# Shaping a nanobody against a DUF4019 protein

The surface this nanobody covers is made largely of loops, bordered by parts of helices and strands, and it mixes charged, polar and hydrophobic side chains. It belongs to a DUF4019 domain-containing protein from Paenibacillaceae.

The target sequence is: MRKSYLKEIVYTLLCGSVIIMSGCTATSTNGNVNNDQPMQRQSKISVEEAETLKELADVWANALKTRDGKPRYEMMSEQAKEKFKQEQIGRSGEDWNFIIGDSSPWVVDYEINMEGMTATITYLTETSEPAKYSMQETVTFIKEQDTFVVDTYQTIF

The starting nanobody is: QVQLQESGGGLVQPGGSLRLSCAASGFTLSDHAMRWYRQAPGEEREFVAFINRSGGRTNYADSVKGRFTISRDNGKNTLYLQMNSLKPEDTAVYFCVAEPFFFPDSWGQGTQVTVSS

Folding the sequences together gives this model.
């Protein structure tokens, strides 16, 4: 079975959720416009802040590897929490839970590239057969009072 | 290429029953959690039911709880939806979908269910 075949299966479910909730394409412009974003007003973040953002991005990425969305939810803005809730309702109904990723393929590793307050995460995945695929996610942080939260996230195929 | 073939739809009176089937070819059903969605004309697709890989965990949209049962036979590579006590608002095209978390897309053509008095 080809890798693209499994990727199409995964995308069908994600698109199904997005089509139902409009989540995956509603913010598709987030990833291509760092020039006009609030980040320009916060382009100079401290070394300590950059380290904190990298640690949060790692928690975010690792949550997919462990298939537990609760660490992600707990670092979201209210806007991002509402999006996540609607995505989970679209996948599992009103008795939604924090489980993310419940089928093949599985995340086995990831790499994080930080650019200001935006993380680009590249995931390596495997099927139940010994094959690996990759996908990307873009995650944008904002500062709320004295903490950083995830305000937007989008899967890139 | 993955193919999911829905069948078992039809015309039924309110209160009636139908059993939908989803035959999978080109992949192993037991590697995937499976879902049923439905779409009425002019409406967005709506979640109906979920079943995990082993069949040990299921969930339903509130509108169908107690009336619909999702099940799977991994030995036959087939997913089912038993629909009882059907109502006119259950009228839709029904789709089975595997939910691999990461990548879009292939909805089959679905199977039409029409509940009409």
């Amino acid at each position: 079975m080809r890798k693209s075949y499994l990727k199409e299966i995964v995308y069908t479910l994600l698109c199904g959720s997005v089509i139902i909730m409009s989540g995956c394409t509603a913010t598709s412009t987030n990833g291509n416009v760092n020039n006009d974003q609030p980040m320009q007003r916060q382009s100079k973040i401290s070394v300590e802040e950059a380290e904190t953002l990298k640690e949060l991005a790692d928690v975010w990425a690792n949550a997919l590897k462990t298939r537990d969305g609760k660490p992600r939810y707990e670092m979201m803005s209210e806007q991002a929490k509402e999006k996540f809730k609607q995505e989970q309702i679209g996948r599992s109904g009103e008795d939604w839970n924090f489980i993310i990723g419940d089928s093949s393929p599985w995340v086995v590793d990831y790499e994080i590239n930080m650019e200001g307050m935006t993380a680009t995460i590249t995931y390596l995945t495997e099927t139940s057969e010994p094959a690996k695929y990759s996908m990307q996610e873009t995650v944008t942080f904002i500062k709320e009072q004295d903490t950083f939260v995830v305000d937007t996230y989008q899967t890139i195929f | 290429q993955v193919q999911l073939q829905e069948s078992g739809g039809g015309l039924v009176q309110p209160g009636g029953s139908l059993r939908l089937s989803c035959a999978a070819s080109g992949f192993t059903l037991s590697d995937h959690a499976m879902r049923w969605y439905r779409q009425a004309p002019g409406e967005e697709r709506e979640f109906v039911a979920f079943i995990n890989r082993s069949g040990g965990r299921t969930n339903y949209a509130d509108s169908v709880k107690g009336r619909f049962t999702i099940s799977r036979d991994n030995g036959k590579n087939t997913l089912y939806l038993q629909m009882n006590s059907l109502k006119p608002e259950d009228t839709a095209v029904y789709f089975c979908v595997a939910e691999p978390f990461f990548f879009p897309d292939s909805w089959g053509q679905g199977t039409q269910v029409t509940v009409s008095s």

All structures and binding outcomes here are computed, so experiments might tell a different story. Residues are numbered sequentially along each chain, without an antibody numbering scheme. Every swap is in the binder, and each mutant is built from and compared with the best design so far, called the reference.

## 1. Glu99→Trp

Is predicted binding worse or better with Glu99→Trp? Far worse. In the starting design, Glu99 of the binder's CDR3 loop forms a salt bridge with target Arg91, although it also lies near the like charge of target Asp102. Tryptophan removes the charge and adds bulk, and either could hurt, but the mutant cannot be placed reliably enough to say which.

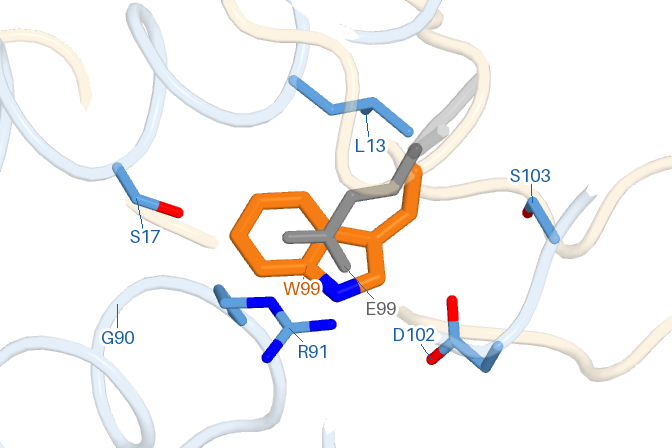
Glu99→Trp is overlaid on the earlier pose near target Arg91 and Asp102, with the old side chain gray, the new one orange and target residues blue. In every panel, a dashed line is a polar contact in that particular model; the text follows the consensus of the predictions, so the two can differ.

## 2. His32→Lys and Phe102→Pro

Is the mutant with His32→Lys and Phe102→Pro an upgrade or a downgrade? A predicted upgrade, and it becomes the reference. In CDR1, histidine's packing against target Ser103 and Ser104 gives way to a hydrogen bond from lysine to the Ser104 backbone. In CDR3, proline keeps phenylalanine's contact with target Met135 and adds target Leu64. Its compact ring may suit this hydrophobic spot, but the pose shifts and neither swap is tested alone.

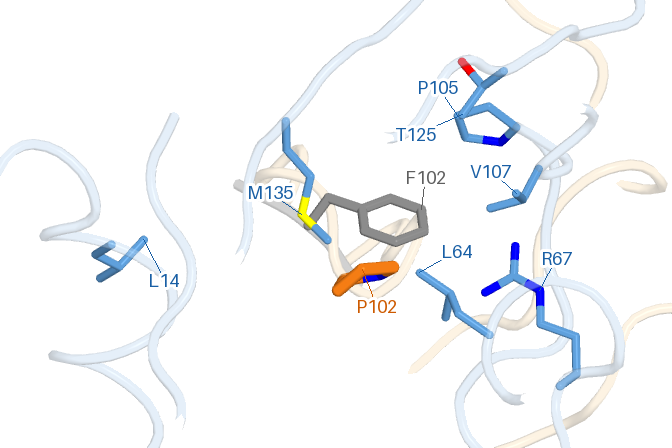
Phe102→Pro is shown with target Leu64, Thr125 and Met135.

## 3. Phe27→Tyr, Phe50→Leu and Arg53→Tyr

Would Phe27→Tyr, Phe50→Leu and Arg53→Tyr tighten or loosen the modelled grip? Neither, likely, so the reference stays. Binder position 27 makes no lasting contact either way. In CDR2, Leu50 settles against target Ser92, while Tyr53 keeps arginine's packing on target Asp102 and Trp106 but loses its salt bridge and hydrogen bond to Asp102. Gains and losses may cancel.

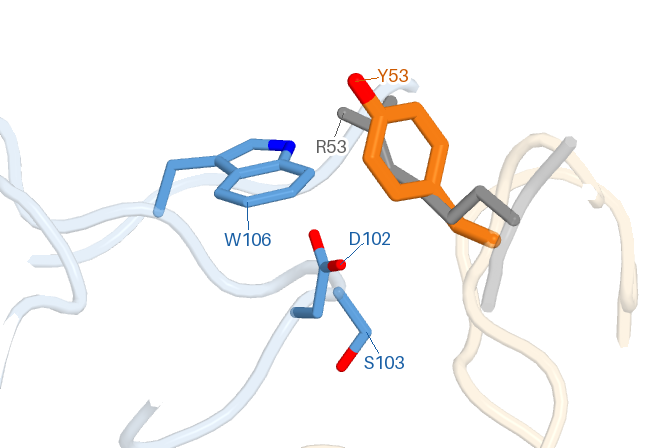
Arg53→Tyr is shown with target Asp102, Ser103 and Trp106.

## 4. Lys32→His, Asn52→Arg and Pro102→Leu

Are Lys32→His, Asn52→Arg and Pro102→Leu an upgrade over the reference? No, they are a predicted downgrade. The restored histidine rests on target Ser103 and Ser104 and hydrogen-bonds to target Glu129, the arginine gains a salt bridge with target Asp102, and leucine touches the same residues as proline. However, the pose shifts, and both lysine's hydrogen bond and the one from the binder's Phe101 backbone to target Arg67 disappear. Attractive new contacts need not add up to a better interface.

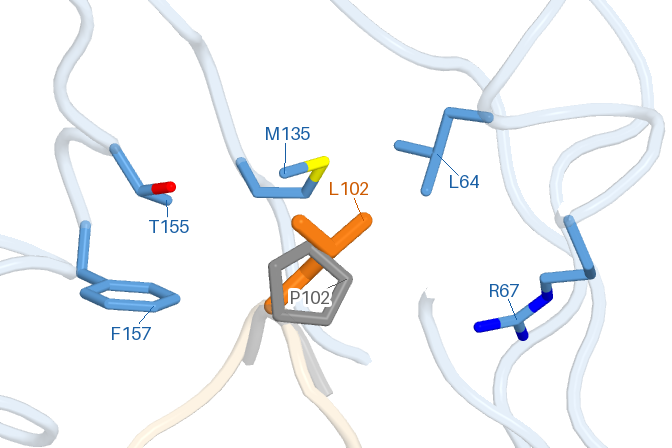
Pro102→Leu is shown with target Leu64, Arg67 and Met135.

## 5. Asn59→Leu and Phe101→Glu

Does the mutant with Asn59→Leu and Phe101→Glu lose affinity? Yes, predicted affinity falls sharply, and no dependable pose emerges. In the reference, binder Asn59 touches target Ser92 and hydrogen-bonds to the backbone of target Asp95, a bond leucine's side chain cannot make. Binder Phe101 lies against target Arg91, Ile100 and Gly101, where a charged glutamate may be costly to bury. Either swap could be responsible.

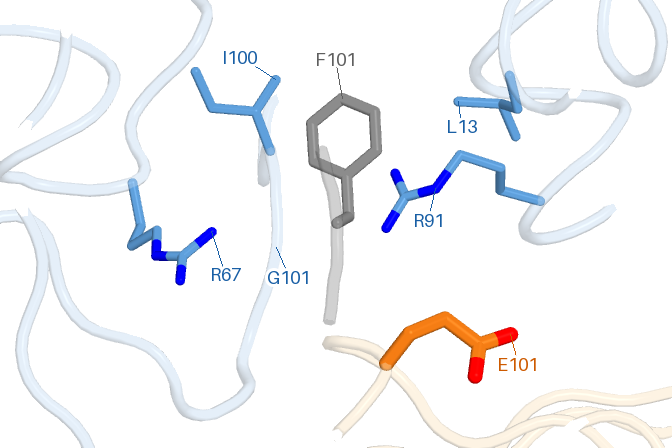
Phe101→Glu is overlaid on the earlier pose near target Arg67, Arg91 and Ile100.

## 6. Phe103→Pro

Is computed binding worse or better with Phe103→Pro? Much worse. This CDR3 phenylalanine spans target Pro105, Thr125, Tyr133 and Met135, whereas proline finds no stable partner. The pose shifts, and nearby binder Phe101 loses contacts too. Because the swap stands alone, it suggests that this largely hydrophobic patch needs a broad side chain, though proline may also distort the loop.

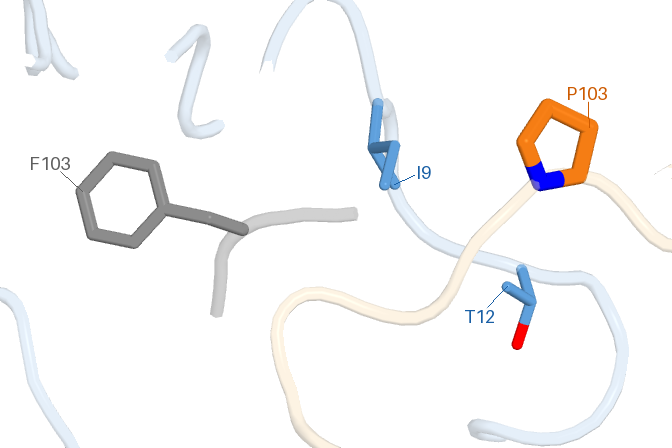
Phe103→Pro is shown near target Ile9 and Thr12, with the old binder overlaid on the new pose.

## 7. Lys32→Tyr, Glu99→Trp and Phe101→Gly

Is the mutant with Lys32→Tyr, Glu99→Trp and Phe101→Gly an upgrade or a downgrade? A large predicted downgrade. Tyrosine trades lysine's hydrogen bond for packing against target Ser103 and Ser104. Tryptophan still touches target Arg91 but cannot form the salt bridge, and glycine only grazes the surface that phenylalanine covers. Weakening two partners of target Arg91 at once is a plausible cause.

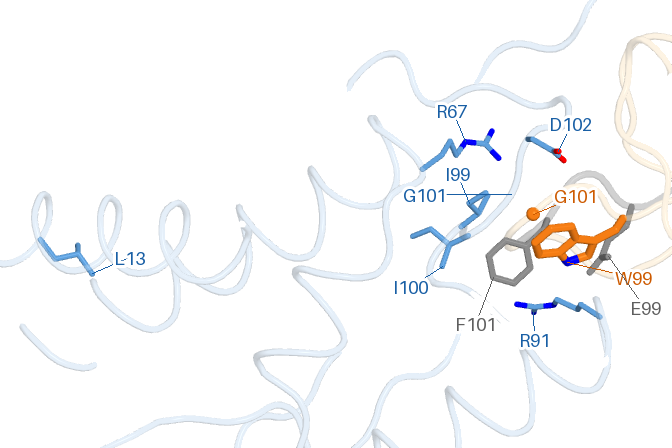
Phe101→Gly and Glu99→Trp are shown with target Arg67, Arg91, Ile100 and Gly101.

## 8. Phe50→Trp

Would Phe50→Trp tighten or loosen the modelled grip? Loosen it, considerably. Phenylalanine only brushes target Arg91, while tryptophan rests against target Ser92. Yet the pose shifts, breaking binder Arg35's hydrogen bond to the target Arg91 backbone and binder Lys65's salt bridge with target Asp95. The larger ring seems to gain its contact by displacing others.

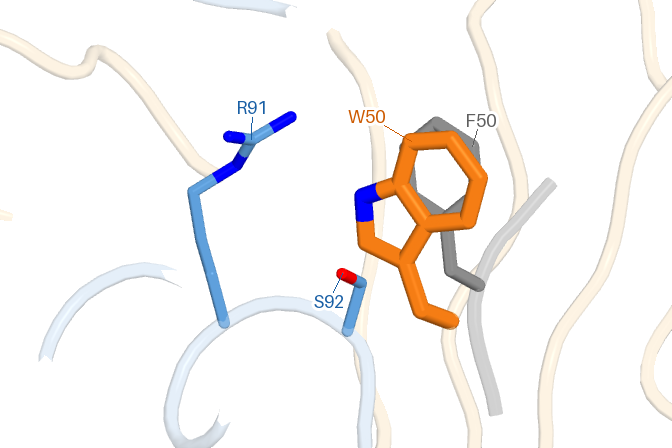
Phe50→Trp is shown with target Arg91 and Ser92.

## 9. Lys32→Tyr, Glu99→Trp and Pro102→Asn

Are Lys32→Tyr, Glu99→Trp and Pro102→Asn an upgrade over the reference? No, they are a steep predicted downgrade. With no trustworthy pose, we can only consider what is at stake: the hydrogen bond to target Ser104, the salt bridge with target Arg91, and the packing on target Leu64 and Met135. Every mutant so far with tryptophan at binder position 99 fares badly, making that swap a leading suspect.

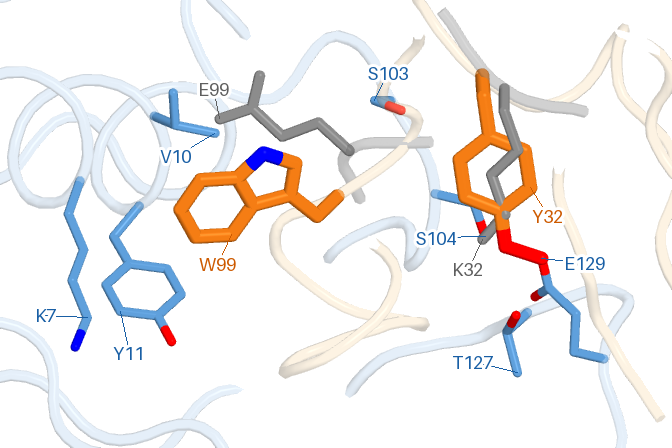
Glu99→Trp and Lys32→Tyr are shown with target Tyr11, Ser103, Ser104 and Glu129.

## 10. Pro100→His

Does the Pro100→His mutant lose affinity? No, it gains a great deal of predicted affinity and becomes the reference. Its own contacts hardly explain why: both residues merely skim target Ser104 and Pro105, with histidine also brushing target Tyr133. But the pose shifts, and neighboring binder Glu99 gains packing on target Gly101 and hydrogen bonds to target Ser103 and the target Asp102 backbone. Removing proline's constraint may let CDR3 seat that glutamate better.

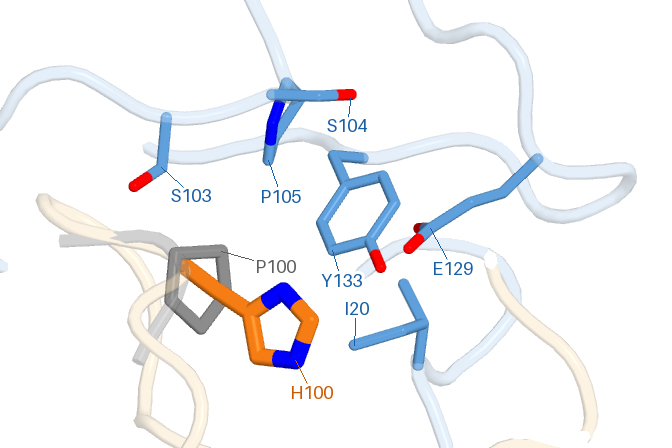
Pro100→His is shown with target Ser104, Pro105 and Tyr133.

## 11. Glu99→Ala

Is predicted binding worse or better with Glu99→Ala? Worse. Alanine's backbone hydrogen-bonds to target Ser103, but its methyl group cannot replace the salt bridge with target Arg91 or glutamate's side-chain hydrogen bonds. Binder Arg53 also loses its salt bridge with target Asp102. Since a small replacement suffers too, tryptophan's bulk is probably not the whole story, and the carboxylate itself appears to matter.

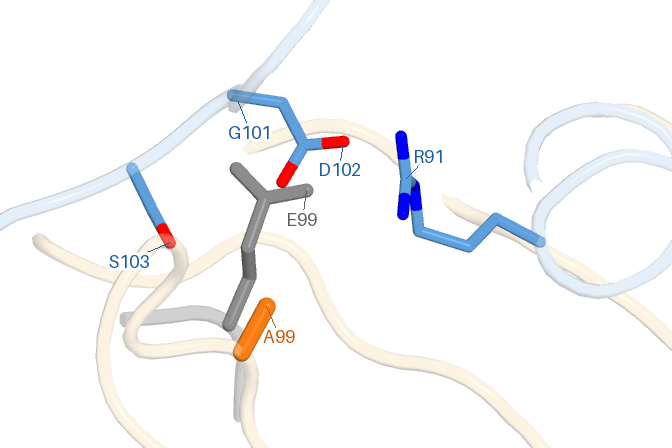
Glu99→Ala is shown with target Arg91, Gly101, Asp102 and Ser103.

## 12. Phe50→Leu, Phe101→Leu and Ser106→Lys

Is the mutant with Phe50→Leu, Phe101→Leu and Ser106→Lys an upgrade or a downgrade? A computed upgrade, and all three swaps carry forward. Binder Leu50 gains packing against target Ser92. Binder Leu101 covers less than phenylalanine but still touches target Arg91 and keeps its backbone hydrogen bond to target Arg67. Binder position 106 has no persistent contact before or after. Elsewhere, binder Asn59 hydrogen-bonds to the target Ser92 backbone and binder Pro102 reaches target Thr125. Smaller side chains may allow a closer fit, but no single swap can take the credit.

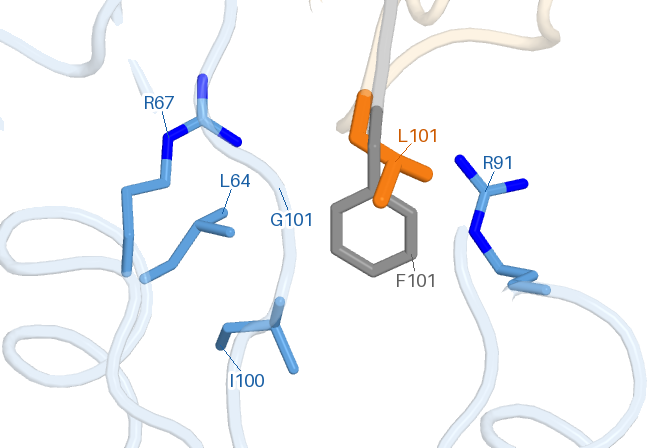
Phe101→Leu is shown with target Leu64, Arg67, Arg91 and Ile100.

## 13. Glu99→Arg

Would Glu99→Arg tighten or loosen the predicted grip? Loosen it, drastically. The swap puts a positive charge where glutamate pairs with target Arg91 and hydrogen-bonds to target Asp102 and Ser103. The nanobody adopts a different pose, in which the arginine meets target Thr52 and Glu55. Charge repulsion and the lost bonds probably make the original arrangement unfavorable.

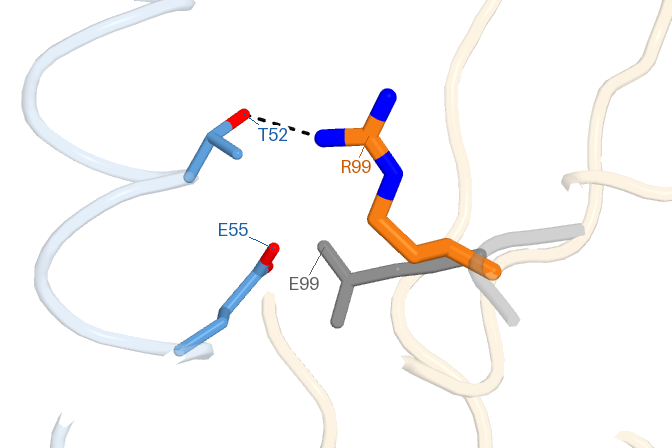
Glu99→Arg is shown near target Thr52 and Glu55, with the old binder overlaid on the new pose.

## 14. Leu101→Ser, Pro102→Ser and Phe103→Trp

Are Leu101→Ser, Pro102→Ser and Phe103→Trp an upgrade over the reference? No, they are a major predicted downgrade, with no reliable pose to inspect. In the reference, leucine lies against target Arg91, while proline and phenylalanine cover a patch including target Leu64, Tyr133, Met135 and Phe157. Serines offer little nonpolar surface and tryptophan may be too large, but these effects cannot be separated.

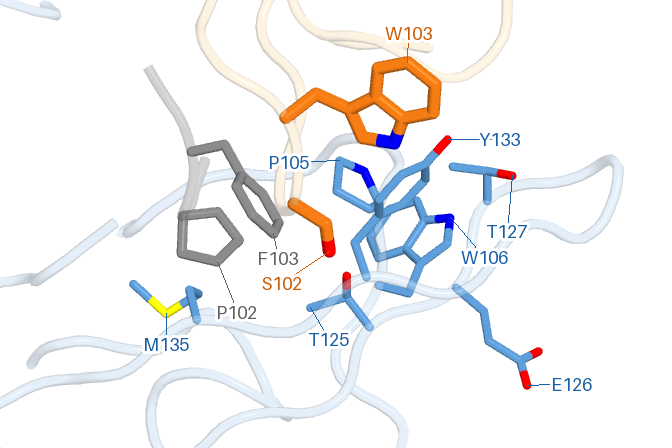
Phe103→Trp and Pro102→Ser are overlaid on the earlier pose near target Pro105, Thr125, Tyr133 and Met135.

## 15. Lys32→Gly and Pro102→Ile

Does the mutant with Lys32→Gly and Pro102→Ile lose affinity? Yes, the predicted loss is large. Glycine gives up lysine's hydrogen bond to target Ser104. In a shifted pose, isoleucine leaves target Leu64 and reaches target Pro105 and Tyr133, while binder Arg53 loses its packing and hydrogen bond with target Asp102. Both swaps add backbone freedom, which may unsettle the loops.

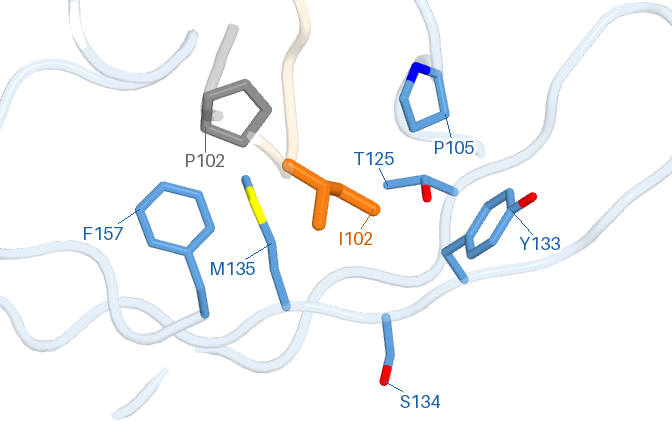
Pro102→Ile is shown near target Pro105, Tyr133 and Met135, with the old binder overlaid on the new pose.

## What the target wants

The best design overall is mutant 12, predicted to bind far better than the start, with a confidently modelled interface. It carries His32→Lys, Phe50→Leu, Pro100→His, Phe101→Leu, Phe102→Pro and Ser106→Lys.

Its sequence is: QVQLQESGGGLVQPGGSLRLSCAASGFTLSDKAMRWYRQAPGEEREFVALINRSGGRTNYADSVKGRFTISRDNGKNTLYLQMNSLKPEDTAVYFCVAEHLPFPDKWGQGTQVTVSS

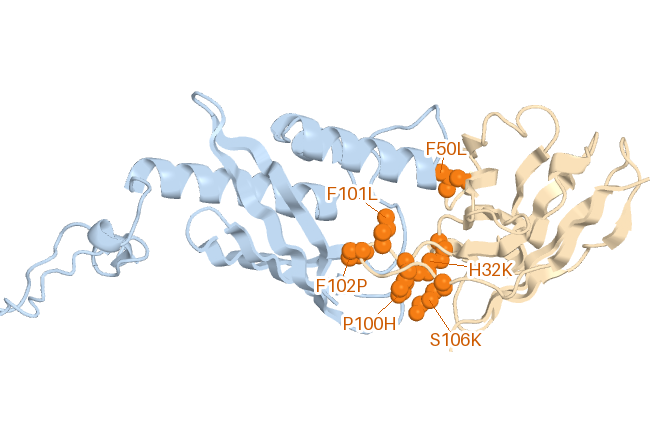
The final complex shows the target in pale blue and the binder in pale orange, with side chains that differ from the start as orange spheres.

The predictions favor a CDR3 that is both acidic and hydrophobic. Binder Glu99 pairs with target Arg91, as does binder Asp105, and hydrogen-bonds to the target loop at Asp102 and Ser103, apparently helped by histidine in place of proline at binder position 100. Binder Phe103 covers the patch around target Tyr133 and Met135. Beside it, the predictions favor a hydrophobic residue at binder position 101 and proline at 102, although that evidence comes from combined swaps.

Around this core, binder Asp31, Lys32 and Ala33 hydrogen-bond to target Ser103 or Ser104, and binder Arg53 pairs with target Asp102. Binder Arg35, Tyr37, Phe47, Leu50 and Asn59 line the target from Gly90 to Gly93.

In the binder, the predictions argue against removing or reversing the charge at position 99, crowding position 50 with tryptophan, or putting proline at 103. More tentatively, they also disfavor tiny or polar residues at 101 and 102.